The starting design was a 64-residue minibinder that sat along a β-strand of its target, a TIGR00725 family protein. All structures and binding outcomes here were predicted computationally, not measured.

Target sequence: MKLKIGVMGSANKKQSSHYSEIAYRLGSAIARHDCITITGACPGLPLAAANGAKDEGGLVVGISPALSLWEHINKYHSPAEHHDILIFTGSGLMGREVVNIRSSDIVIVVGGRSGTLGEFSIAYDEGKLIGALLGTDGITSEISNLVTLIKKRTGAKIIYDNDPDNLVERLIHYYGKKHHRRPSCFHEEG

Starting design: GLYIVYIKLPNGKYEKVFEAFDDDIKDFISVEIIVPLSNSDKPKKFNLTIDFFKDGSIDLDLRR

In silico complex, binder last:
Amino acid sequence: MKLKIGVMGSANKKQSSHYSEIAYRLGSAIARHDCITITGACPGLPLAAANGAKDEGGLVVGISPALSLWEHINKYHSPAEHHDILIFTGSGLMGREVVNIRSSDIVIVVGGRSGTLGEFSIAYDEGKLIGALLGTDGITSEISNLVTLIKKRTGAKIIYDNDPDNLVERLIHYYGKKHHRRPSCFHEEG
Amino acid sequence: GLYIVYIKLPNGKYEKVFEAFDDDIKDFISVEIIVPLSNSDKPKKFNLTIDFFKDGSIDLDLRR
């Protein structure tokens, strides 16, 4: 079974080429490690990661808040490129974040502002294995400080790295040894 | 909620291949689709199993 890695980050269409290149390398690294890339089907750094994953021949799945492809493009102004599969939930923006995070085995945050902070908060409270890709500015650069302020144990594990390939490798290694978070309905004991 | 799945065809267009409403999900719904996976005009075809769970999570299992 291939691991699913959710990439959450700035959906700002205007990103520096430097941060876009780092996100692209992240997507490439996910695909090179034989993992599925999950995005929110949004522009910005997640789209750059989708591009990098596709260039490495990986499977890229987008989970959209829209009801349809038309609404995705025309109401949400969201991209369709670099995704093999688009799944429309009709959930709205915040509802899609829950689906995205619950569908991911590992969540990686990249740069970002308030939206990315919200996604981090959900992943943290869900006890996910989280990668924080440093050197991407934004809220991601403050996550260690935020965790200190939160002072709440949720079972989440956060790995910090500024190298996309090393981050992915460390996350996969940790997942295989220590961190098994699966949907409750997926357990065999039932 | 609902789930509508589109796949990207080799010609670049998306095709709807599945839909379900979440009130139809008792435990989970499973669908198997054939996905063209490659960045070339002659993509390899893979079997993808998608499971939609009542808690909102989606599982993806890709096989040749």

On the binder's first strand, I4, Y6 and K8 formed backbone hydrogen bonds with target F88, L86 and D84, respectively. On its fifth strand, I58, L60 and L62 rested against a largely nonpolar target surface, and D59 formed a salt bridge with target K4. Each candidate was compared with the baseline, the best design up to that point.

## Candidate 1: P36A

P36A was predicted to strengthen binding and became the baseline. Both proline and alanine only grazed target D84, so contacts did not explain the gain. Removing proline may have eased the geometry of the binder's third strand.

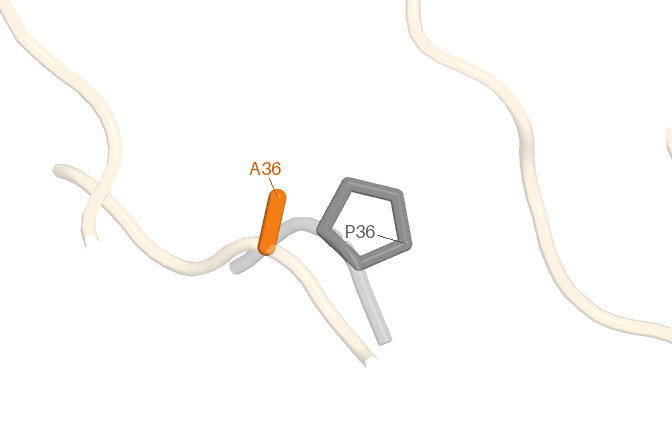
P36A, with no target residue near enough to draw; close-ups show old side chains in gray, new ones in orange and target residues in blue. The close-ups each come from a single predicted structure, whose polar contacts are dashed; a bond that most other predictions lack is treated as absent in the text.

## Candidate 2: L2F/Y3F

L2F/Y3F left the modelled interaction essentially unchanged and was not kept. On the first strand, F2 packed against target L67, F88, T89 and G90, where leucine had made only glancing contact, and F3 added target I87. Binder I4 lost its packing on target F88, possibly offsetting these additions.

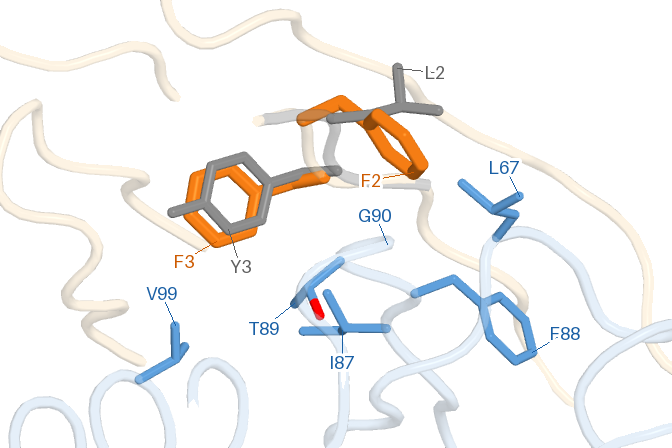
L2F/Y3F near target L67, I87, F88 and T89.

## Candidate 3: N39R/S57D

With N39R/S57D, the modelled interface deteriorated sharply. Binder N39, in a loop, had rested on target E56, and S57 on target R102. The new charges looked complementary to those partners, yet no reliable bound structure emerged, and neither substitution could be singled out.

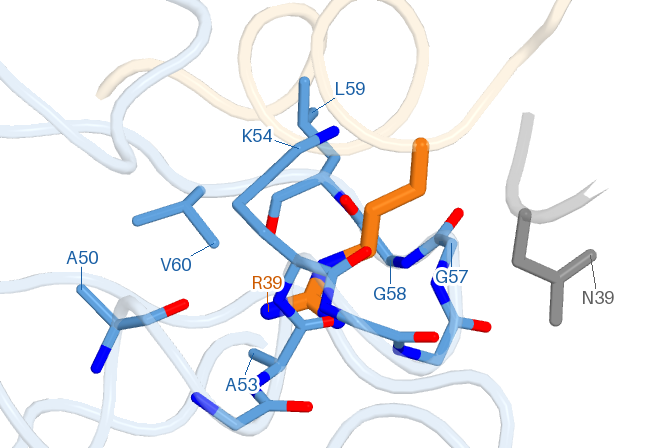
N39R, overlaid on the baseline pose, near target K54, D55 and E56.

## Candidate 4: N39A/L60Q

N39A/L60Q brought a large predicted loss, and the binder could not be placed with confidence. L60 had packed against target K4, I36, I38 and V61, a mostly hydrophobic site likely to suit a polar amide poorly. Shortening binder N39 may also have contributed.

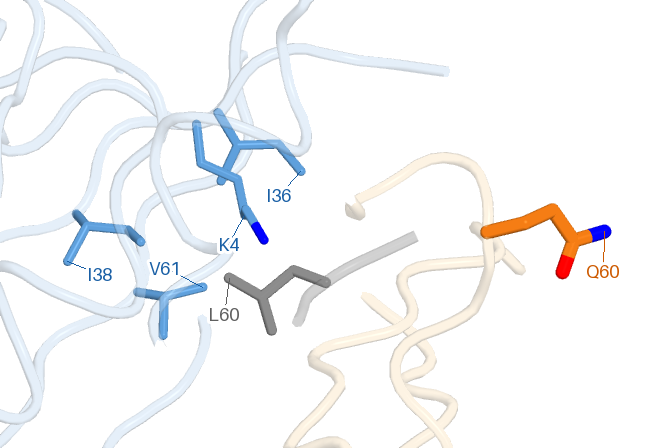
L60Q, overlaid on the baseline pose, among target K4, I36, I38 and V61.

## Candidate 5: L48M/L60Y

The modelled interaction became far weaker with L48M/L60Y, leaving no dependable pose. L48, on the fourth strand, had packed against target L59 and I85. Flexible methionine may have fitted there less well, or tyrosine's hydroxyl may have been unwelcome in the nonpolar site around binder position 60.

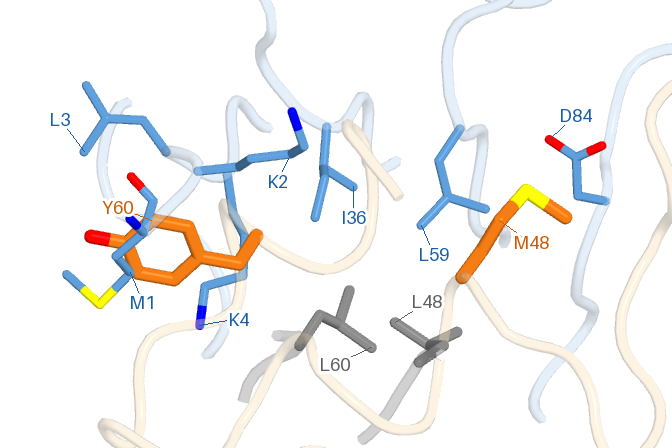
L48M/L60Y, overlaid on the baseline pose, near target K4, I36, L59 and D84.

## Candidate 6: G56F

G56F was predicted to weaken binding greatly. The fifth-strand glycine had lightly brushed target V99 and S103, whereas the variant had no convincing binding mode. The position may have lacked room for a side chain or required a backbone conformation peculiar to glycine.

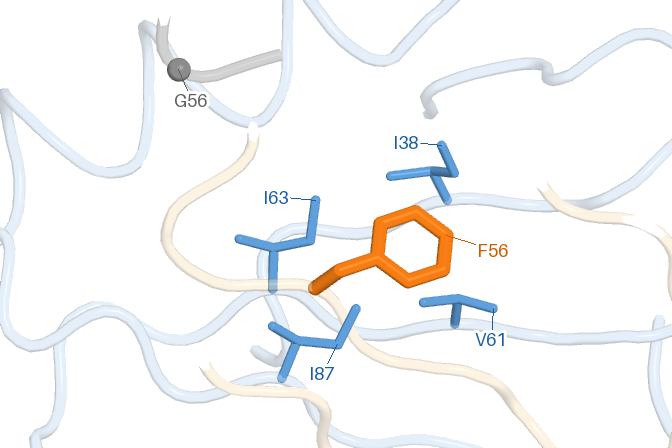
G56F, overlaid on the baseline pose, near target I38, V61, I63 and I87.

## Candidate 7: V5L/L60F

V5L/L60F gave a predicted loss. First-strand V5 had skimmed target I85, L86 and I87, while leucine packed on I87. Binder F60 kept target K4, I38 and V61 but exchanged I36 for I87. Both enlarged side chains thus met the same residue and may have crowded each other.

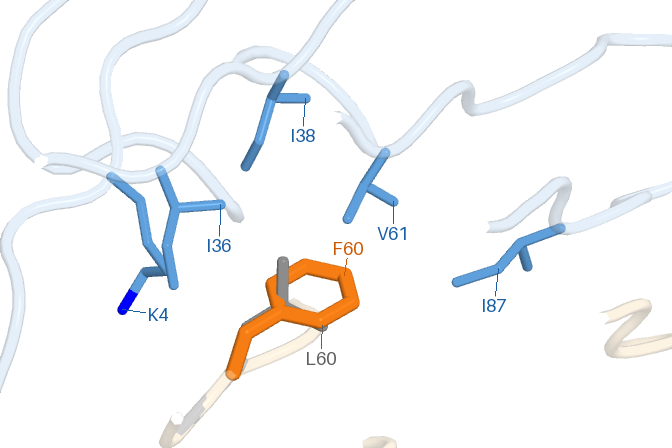
L60F among target K4, I36, I38, V61 and I87.

## Candidate 8: Y14W/G56S

The modelled interface deteriorated severely with Y14W/G56S, and no trustworthy pose remained. Second-strand Y14 had hydrogen-bonded to the backbone of target A80 and H83 and packed against A80 and L86. Losing those bonds or the binder's glycine could have been responsible.

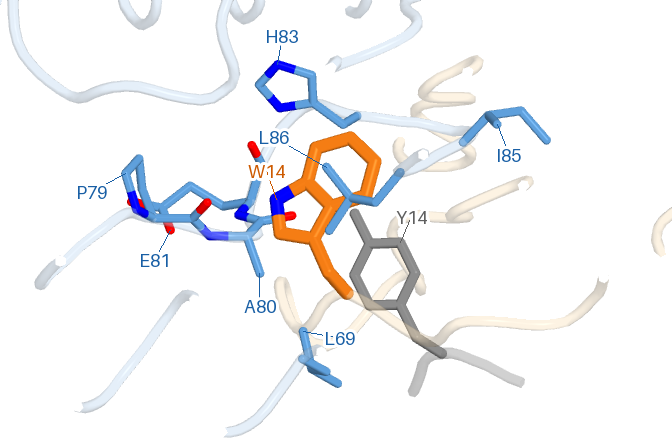
Y14W, overlaid on the baseline pose, near target L69, A80, H83 and L86.

## Candidate 9: F21K/L60F

F21K/L60F made the modelled interaction stronger and was carried forward. F60 again packed against target K4, I38, V61 and I87, and binder Y3 gained contact with I87. Neither residue at binder position 21 touched the target consistently. The contrast with candidate 7 suggested that phenylalanine fitted alongside the smaller V5, although an indirect benefit from F21K was also possible.

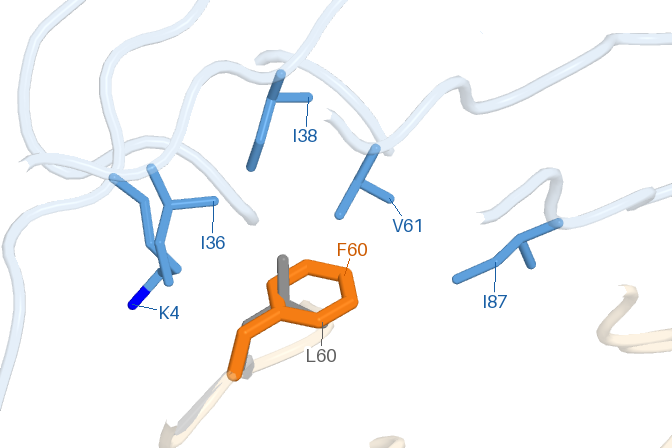
L60F beside target K4, I38, V61 and I87.

## Candidate 10: I7L/Y14W

I7L/Y14W produced a predicted gain and joined the baseline. First-strand L7 packed against target I85, which isoleucine had only grazed. W14 gave up tyrosine's hydrogen bonds but spread across target L69, A80 and H83 through L86. Broader packing plausibly explained the gain, though the contributions were not separated. Tryptophan's fit here cast suspicion on G56S in candidate 8.

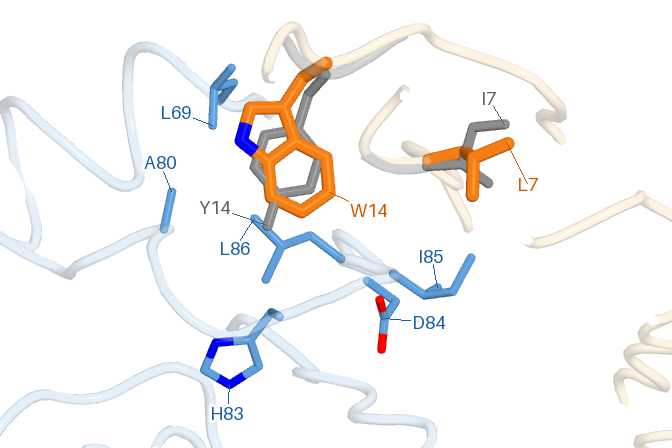
I7L/Y14W against target L69, A80, H83, D84, I85 and L86.

## Candidate 11: I33L

I33L made no appreciable difference to predicted binding and was set aside. Both isomers made only marginal contact with target I85 from the third strand.

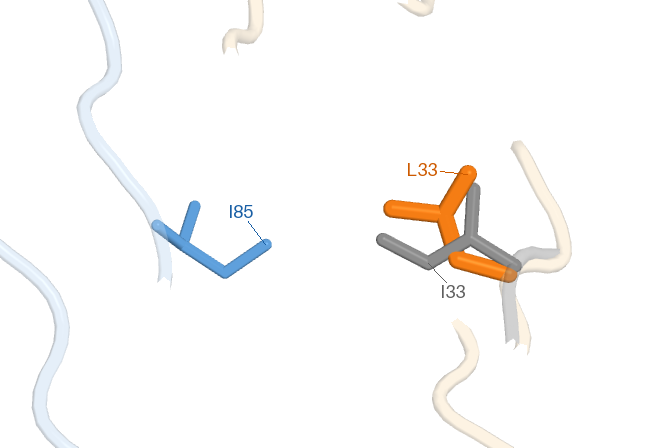
I33L beside target I85.

## Candidate 12: G56S

G56S caused a large predicted loss, with no reliable placement of the binder. Even a small side chain was therefore enough to disrupt the model, which could account for candidate 8. Glycine's contact with the target had been slight, so its value probably lay in its minimal size or backbone freedom.

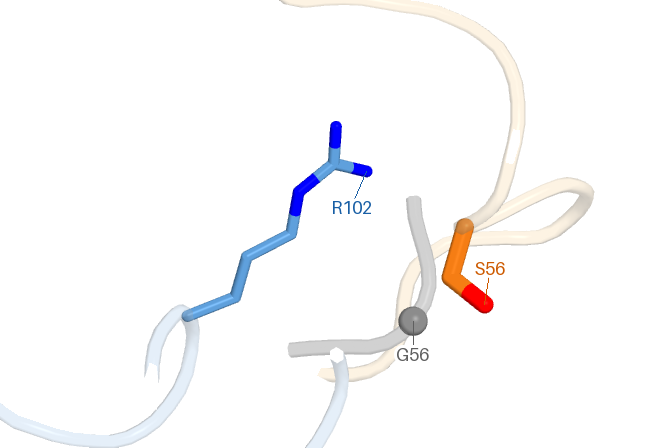
G56S, overlaid on the baseline pose, near target R102.

## Candidate 13: R63K

The modelled interaction held steady with R63K, and the baseline stayed. The substitution conserved a positive charge near the binder's C-terminus, where neither side chain made lasting contact with the target.

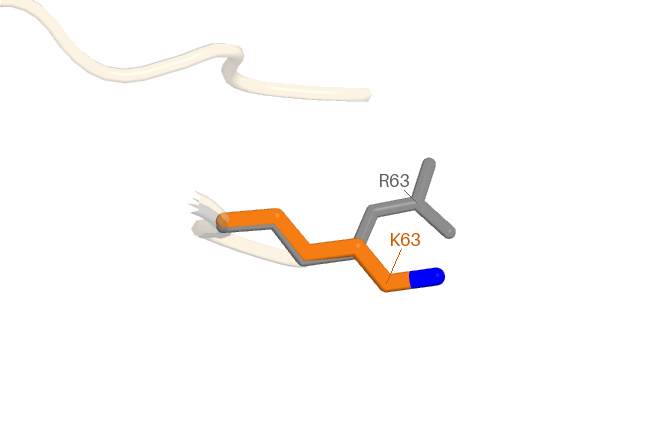
R63K, with no target residue close enough to draw.

## Candidate 14: I4V

I4V left predicted binding about the same and was not adopted. Valine, also β-branched and well suited to a strand, preserved both the backbone hydrogen bond and the packing with target F88.

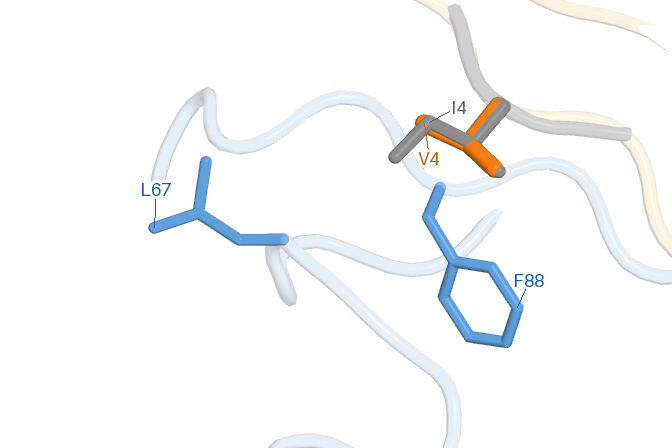
I4V near target L67 and F88.

## Candidate 15: L2H/K16E

L2H/K16E brought neither a predicted gain nor a loss and was dropped. Histidine brushed target F88 and T89 much as leucine had, though it no longer reached L67. The charge reversal on the binder's second strand involved no persistent target contact.

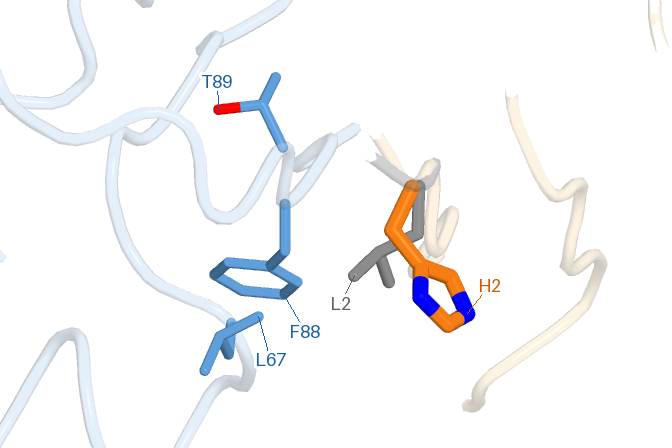
L2H near target L67, F88 and T89.

## Candidate 16: I4V/L62I

I4V/L62I was predicted to weaken binding. V4 retained its contacts with target F88 and had been neutral alone, which implicated L62I. I62 kept target K2 and L59 and added I36, while binder F46 gained target L59. However, binder Y3 lost target I87, and binder L7 and L48 lost target I85. The altered branching may have shifted how the binder sat.

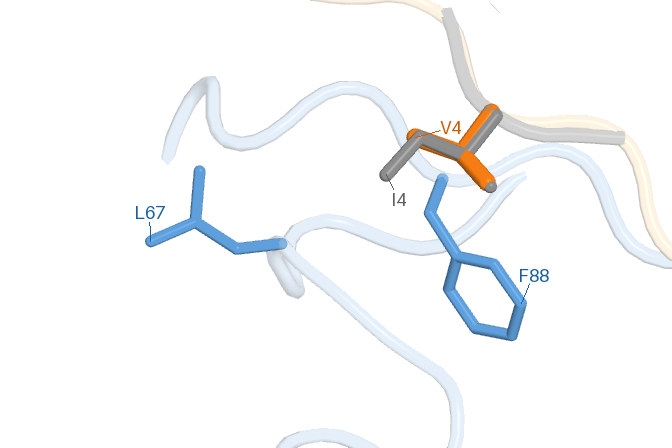
I4V beside target L67 and F88.

## Candidate 17: Y6F

With Y6F, the modelled interface was comparable to the baseline, which was retained. Phenylalanine kept the backbone bond to target L86 and the packing on F88, and also reached L69. The hydroxyl appeared dispensable.

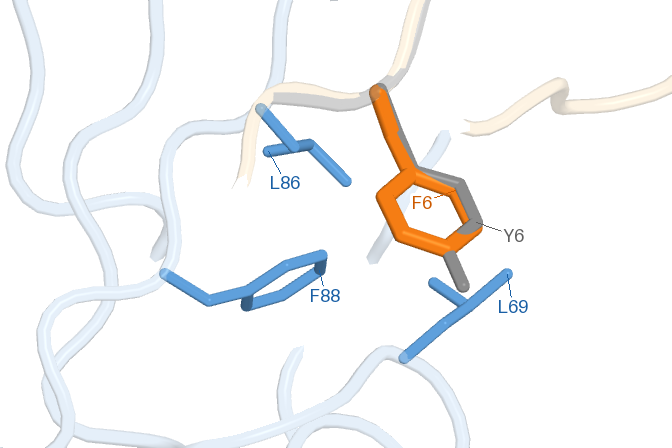
Y6F among target L69, L86 and F88.

## Candidate 18: K8Q/L62A

K8Q/L62A made the modelled interaction much weaker. Q8 preserved lysine's backbone bond and packing with target D84, but A62 kept only target K2, losing L59. Binder Y3, L7 and L48 lost the same contacts as in candidate 16, and new ones from binder N39 to target K54 and binder F46 to target L59 did not compensate. This repeated pattern pointed to the loss of leucine, although removing lysine's charge could also have mattered.

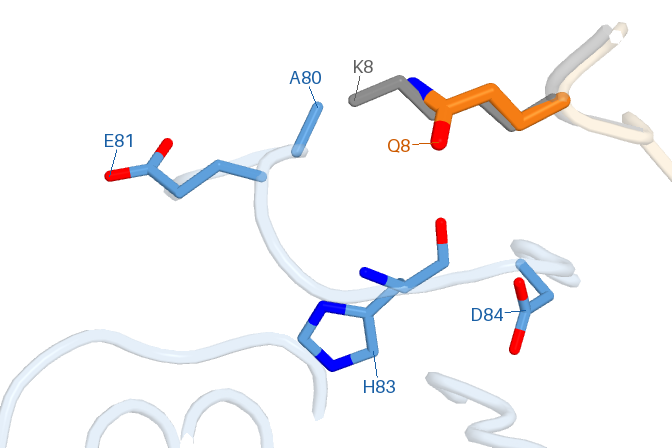
K8Q near target A80, E81, H83 and D84.

## Final design

The best design was candidate 10, carrying I7L/Y14W/F21K/P36A/L60F. It had a confidently modelled interface and was predicted to bind far more strongly than the starting design.

Final sequence: GLYIVYLKLPNGKWEKVFEAKDDDIKDFISVEIIVALSNSDKPKKFNLTIDFFKDGSIDFDLRR

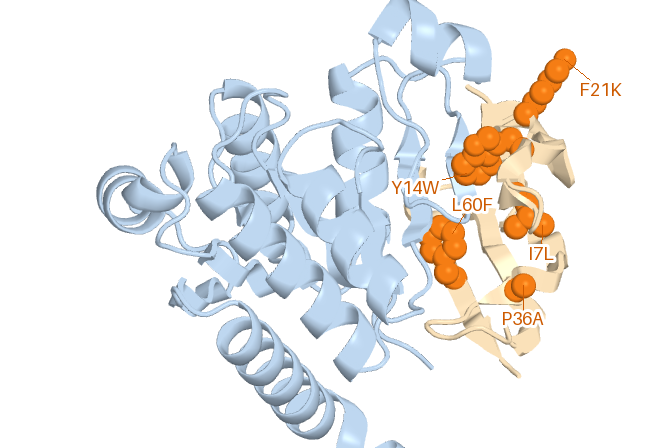
The final complex, with the target in pale blue, the binder in pale orange and the side chains that differ from the start as orange spheres.

The predictions favored a binder that paired its backbone with target D84, L86 and F88 through positions 8, 6 and 4, and covered the neighboring surface with hydrophobic side chains. Isoleucine or valine served at binder position 4, and tyrosine or phenylalanine at 6. The best model placed L7 and L48 on target I85, W14 across target L69, A80 and H83 through L86, and F60 against target K4, I38, V61 and I87. Binder I58 and the D59 salt bridge also persisted but were never varied.

Glycine was preferred at binder position 56 and, with less direct evidence, leucine at 62. Alanine was favored over proline at 36, while the changes tried at 2, 3, 16, 33 and 63 mattered little. The predictions argued against a side chain at 56 and, more tentatively because the substitutions came in pairs, against glutamine or tyrosine at 60, leucine at 5 alongside F60, and arginine at 39 combined with aspartate at 57.